# Tuning a minibinder against a peptidoglycan binding-like domain

The target was a peptidoglycan binding-like domain-containing protein from Hyphomicrobiales, possibly just one domain of it.

Target sequence: MAYTMQTDLTGMHQVYNVSFPVGPRMPNARDDVLLVQTLLKLANFVRFTPALGPVERSAEIAVDGYFGPQTKRMIVAFEDDQKLHRRFFVADGIVEPSPKDGYTRSGVLYKIILMNRSALDASGWRHEHLPFHETTHPILRQSLQKGAVKPPPSPHF

The binder was a 66-residue miniprotein with two helices joined by a loop.

Starting design: SKMTLEETLKYHRERFEQAVRNILERIRNPPPGAPDEYLARLIADLRWQIREYELNVAAQIKEFRQ

Computed backbone of the complex, before any changes:
């Protein structure tokens, strides 16, 4: 089950985590896939190809909870985007659950932590309010309330 | 096949500007129940964003010259 970790990792108050890996031949639990797709959508990075350069944005991803070719491509595109931003991580196309401290034994950040950071940078309060926002997929919203602080009212600006 | 230097630098600037806008919005409109250190963390995040932007720009220029 996808869930919220209360943490001080990378300056974030909380991060959203998967319980099982998402990727080729991984369990791909529906709420875990919804989380990955949602974070990729909020991160709104550019996917580019060697032949054509920029071709689409990650905000175009369907958030349906099913791991398929689009989600696979966008995970790989996220890895490429993070390399462009000088981040170090395991580039294997698999999004694994992170421990609370956020680091692998080799001392690099888990990809899900980088996805949270990128989504927060690009989308701000929308990321902070994922467990309570009315536009968050209902299955994901319910899962993320585990570990979340009780919601304030939705902000109105 | 890669983005040009100009396109890459524009992309870094746009990402940086959006991250800064989001930090400023969160400073002005903190979520209720935010921890006492929330503002200090946002100020630290702003300093980190500035440094990361400078380092990313420098790295891209260095790579282009090679």

The site on the target included a helix and loop spanning D81 to R87, a largely helical stretch from R117 to H129, and the loop from T7 to H13. Each step tested a binder mutation on the parent sequence, meaning the best design so far. All structures and binding outcomes here were predicted from models, not measured.

## 1. L55F

L55, in the binder's second helix, rested against target R86. L55F presumably made the binder inferior to the parent sequence, which was kept. Phenylalanine still met R86, but binder E52 and N56 lost their bonds to it while E63 gained a salt bridge. The ring may have disturbed how that arginine was held.

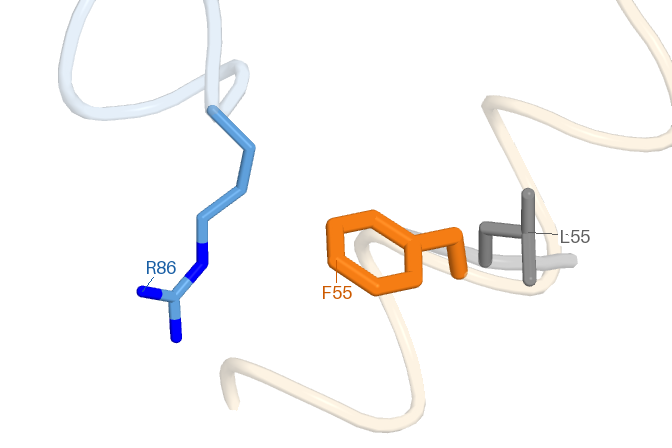
L55F beside target R86, with the old side chain gray, the new one orange and target residues blue. Throughout, dashed lines are the polar contacts of just the one model drawn; a bond that most other predictions lack is treated as absent in the text.

## 2. W48M

W48, also in the second helix, lay against target R87. The predicted call on W48M was far worse, and it was dropped. Methionine only grazed target R117, and binder E52 and L55 lost contacts with R86. A flexible chain probably could not replace tryptophan's broad face.

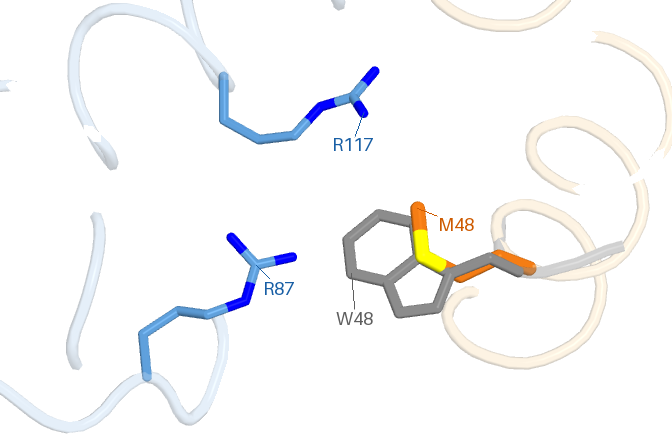
W48M with target R87 and R117.

## 3. R26L

R26, in the first helix, touched target L120 and G124 and formed a salt bridge with E128. R26L probably gave a much worse binder and was discarded. The variant could not be placed reliably on the target, plausibly because leucine lacks both arginine's reach and its charge.

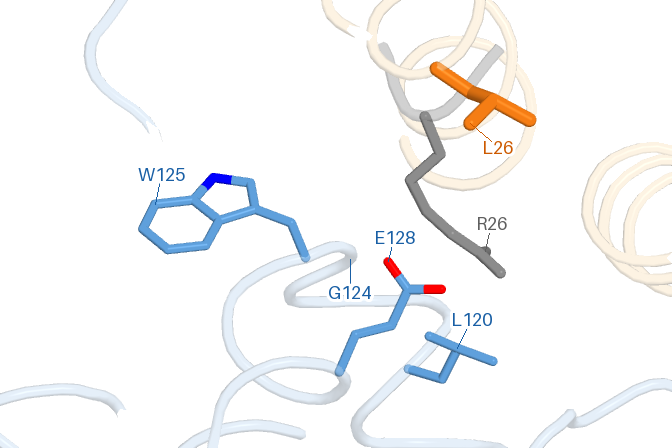
R26L laid onto the earlier design's pose, with target L120, G124, W125 and E128.

## 4. A19L

A19, in the first helix, sat against target D121. For A19L, predicted binding was far lower, so alanine stayed. Leucine still touched D121, but binder N22 lost contact with target G124, and E52 lost its salt bridge to R87. The extra bulk may have shifted the binder.

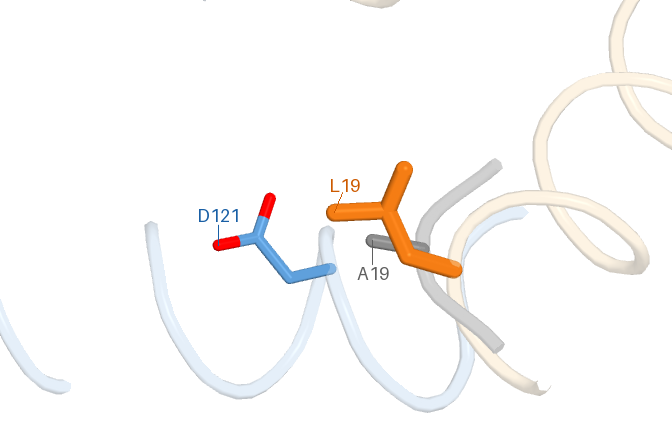
A19L beside target D121.

## 5. P31E

P31, in the binder's connecting loop, only brushed target E128 and H129. P31E presumably left the binder far inferior to the parent sequence and was rejected. Glutamate lay against target P153, S154 and P155, while binder R26 and Y38 lost contacts. Proline's rigidity may have kept the loop and its neighbours in position.

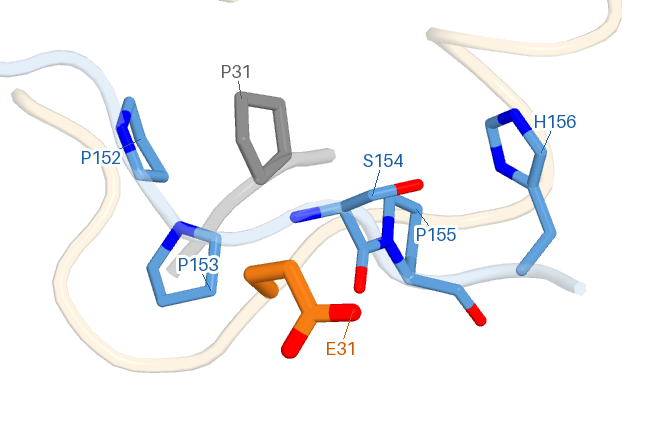
P31E, with the old binder laid onto the new pose, near target P152 to H156.

## 6. R15Y

R15, in the first helix, hydrogen-bonded to the backbone of target A43 and N44, close to the positive R57. The predicted call on R15Y was better, and it entered the parent sequence. Tyrosine lay against target H85 and D121 and hydrogen-bonded to D121. It likely helped by linking two parts of the site and removing a charge repulsion.

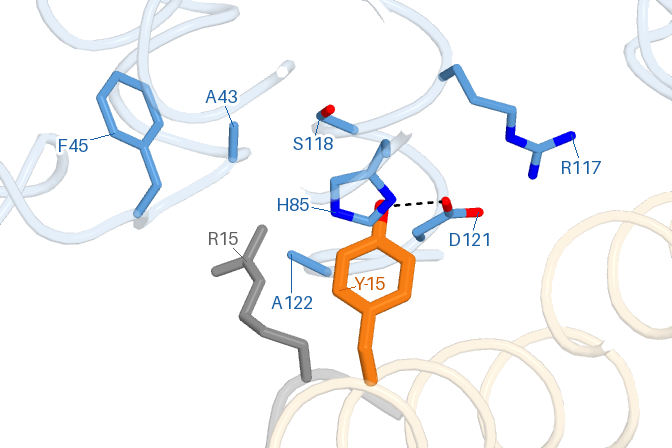
R15Y among target residues including A43, H85 and D121.

## 7. K2N

K2, at the binder's N-terminus, made only glancing contact with target P50. K2N was probably a neutral change and was not kept. Asparagine found no lasting partner, suggesting that this position contributed little.

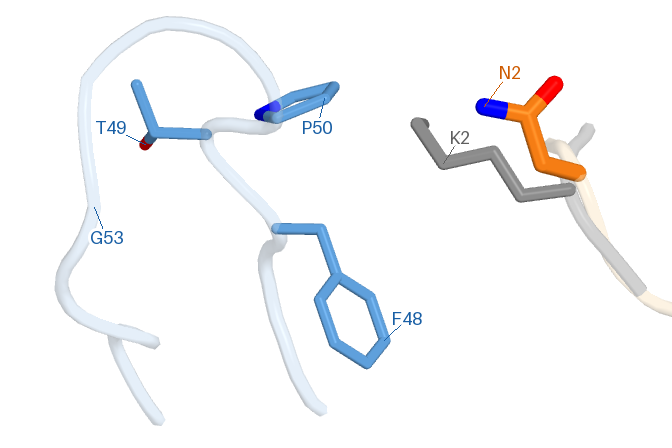
K2N near target F48, T49 and P50.

## 8. W48E

In the current parent sequence, W48 rested on target T10 and R117. For W48E, predicted binding was far lower, and tryptophan stayed. No dependable pose emerged. Despite the nearby arginines, a negative charge apparently could not replace the large ring any more than methionine could.

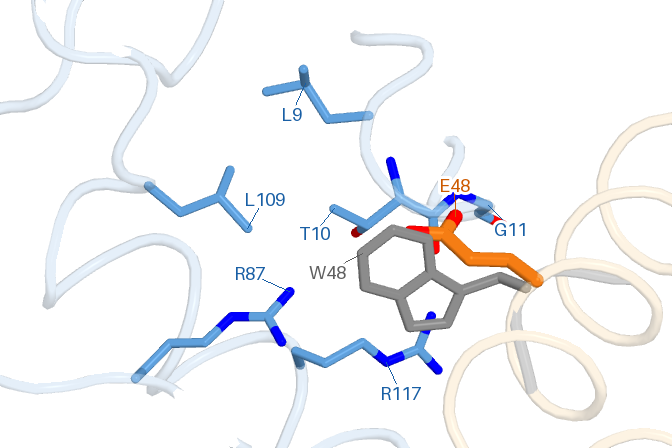
W48E laid onto the earlier design's pose, with target residues including T10, R87 and R117.

## 9. R41Y

R41, in the second helix, touched target H13. R41Y presumably made the binder superior to the parent sequence, and it was carried forward alongside R15Y. Tyrosine contacted both D8 and H13, while binder loop residues N29 and P32 picked up target W125 and F132. The ring may have seated this end more snugly, although binder R26 also came near the like-charged target R117.

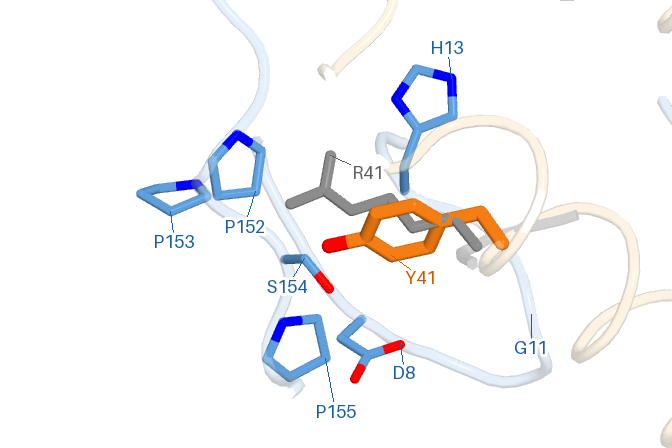
R41Y with target residues including D8, G11 and H13.

## 10. D45S

D45, in the second helix, touched target G11 and formed a salt bridge with R117, though it sat near the negative D121. The predicted call on D45S was worse, so aspartate stayed. Serine hydrogen-bonded to R117 and the G11 backbone, but binder N29 and P31 lost contacts. The salt bridge was seemingly worth more than relief from repulsion.

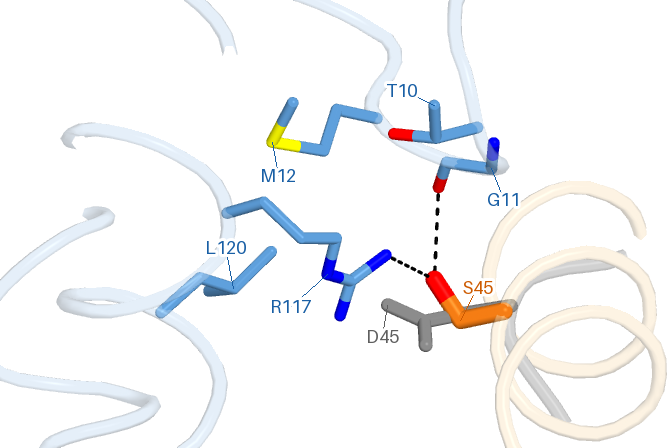
D45S with target residues including G11 and R117.

## 11. Y15I

Binder Y15 spanned target H85 and D121, hydrogen-bonding to the latter. Y15I probably gave a much worse binder and was discarded. Isoleucine kept H85 but lost D121, and binder Y11 lost its hold on H85. Hydrophobic bulk alone appeared insufficient without tyrosine's length and hydroxyl.

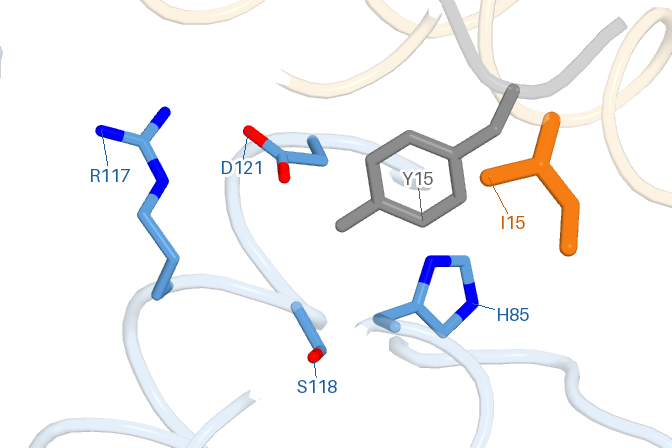
Y15I with target H85, R117, S118 and D121.

## 12. Y38R

Y38, in the second helix, touched target H13 and hydrogen-bonded to E128. For Y38R, predicted binding held about steady, and the parent sequence was retained. Arginine formed a salt bridge with E128 but gave up H13, and binder P35, Y41 and D45 lost contacts with the same target loop. Gains and losses may have cancelled.

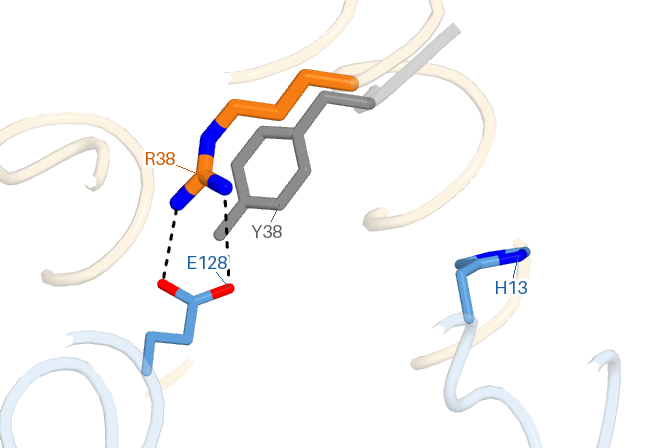
Y38R with target H13 and E128.

## 13. A19M

Binder A19 still sat against target D121. A19M presumably made the binder far inferior to the parent sequence and was dropped. Methionine also touched D121, and the contacts did not explain the decline. As with leucine, crowding was a plausible cause.

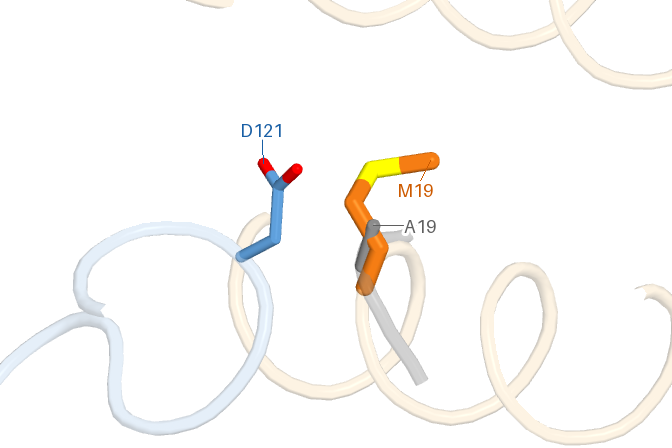
A19M beside target D121.

## 14. N56Q

N56, in the second helix, touched target H85 and hydrogen-bonded to R86. The predicted call on N56Q was far worse, so it was rejected. Glutamine touched both but bonded to the H85 backbone instead, while binder H12, Y41 and D45 lost contacts. One extra methylene may have nudged the binder out of register.

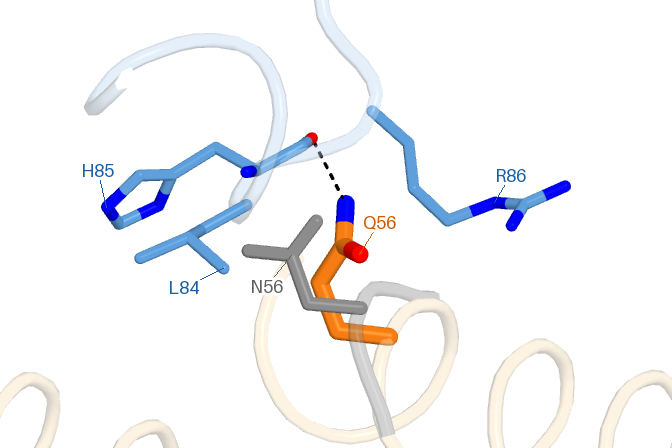
N56Q with target L84, H85 and R86.

## 15. H12V

H12, in the first helix, lay against target L84 and hydrogen-bonded to its backbone. H12V probably produced a much worse binder and was not kept. Valine scarcely reached L84, and binder Y11 lost H85. Although binder N56 picked up a bond to the L84 backbone, histidine's reach and polar ring were likely missed.

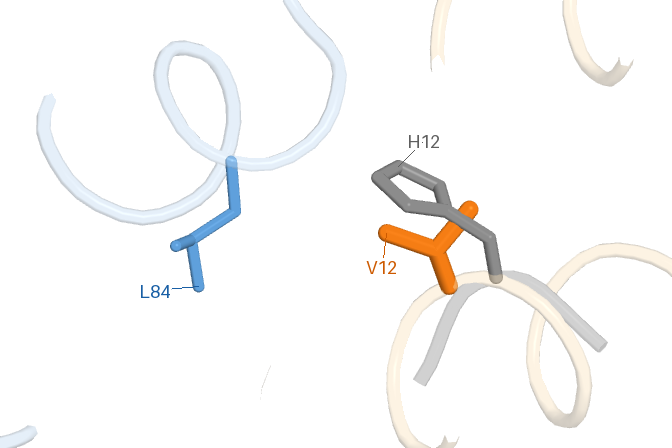
H12V beside target L84.

## 16. N22S

N22, in the first helix, touched target G124 and hydrogen-bonded to the backbone of D121 and A122. For N22S, predicted binding was lower, and asparagine stayed. Serine bonded to the L120 backbone instead, and binder R26 lost target W125. The longer amide probably suited the end of this target helix better.

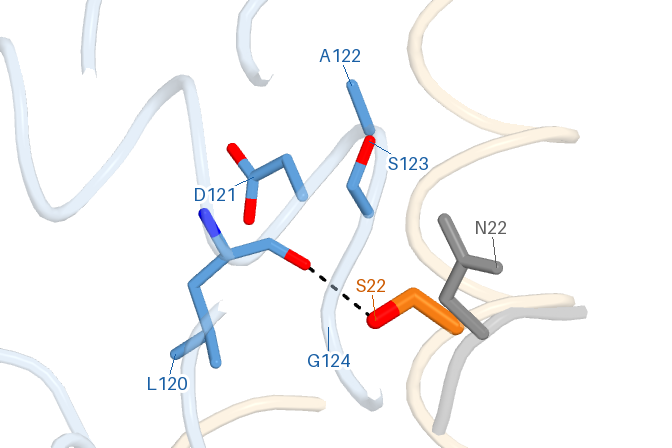
N22S alongside target L120 to G124.

## 17. A19E

Binder A19 remained in contact with target D121. A19E presumably left the binder far inferior to the parent sequence, and it was discarded. Its placement on the target was uncertain. Like leucine and methionine, glutamate was probably too large, and its charge may also have repelled D121.

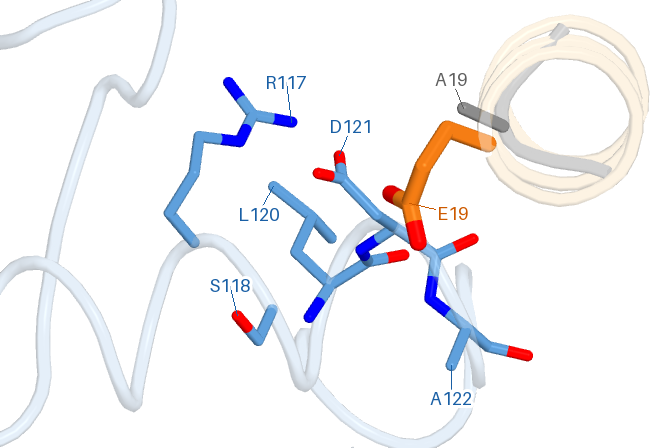
A19E laid onto the earlier design's pose, with target residues including R117 and D121.

## 18. Y11N

Y11, in the first helix, rested on target L84 and H85 and hydrogen-bonded to H85. The predicted call on Y11N was far worse, so tyrosine stayed. The model offered no trustworthy complex. Asparagine can form hydrogen bonds, but it probably lacked the reach and surface to cover this patch.

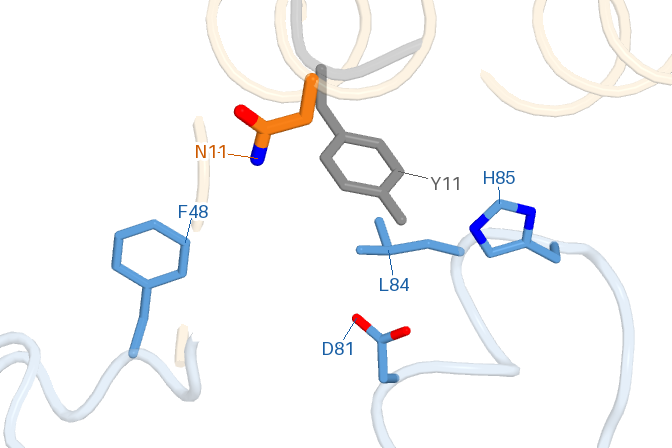
Y11N laid onto the earlier design's pose, with target F48, D81, L84 and H85.

## The final design

The best design carried R15Y and R41Y. It was predicted to bind better than the starting design, with a confidently modelled interface.

Final sequence: SKMTLEETLKYHREYFEQAVRNILERIRNPPPGAPDEYLAYLIADLRWQIREYELNVAAQIKEFRQ

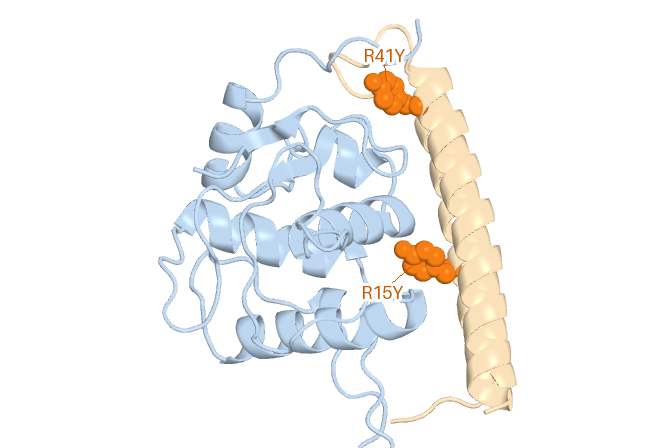
The final complex, with the target pale blue, the binder pale orange and the side chains that differ from the start as orange spheres.

## What this target wants

The predictions favored rings at several binder positions: Y11 and H12 against target L84 and H85, Y15 reaching from H85 to D121, Y41 at D8 and H13, and W48 against T10 and R117. Both improvements replaced arginine with tyrosine, but a ring was not welcome everywhere, since leucine beat phenylalanine at binder position 55.

They also favored matched polar side chains, with binder R26 paired to target E128 and binder D45 to target R117. Asparagine was preferred at position 22, against the target backbone, and at 56, beside target R86. Binder positions 2 and 38 tolerated the substitutions tried.

The changes to avoid, by these predictions, were enlarging binder A19 opposite target D121, swapping the loop's P31 for glutamate, removing those charge pairs, and shrinking the rings at 11, 12, 15 or 48.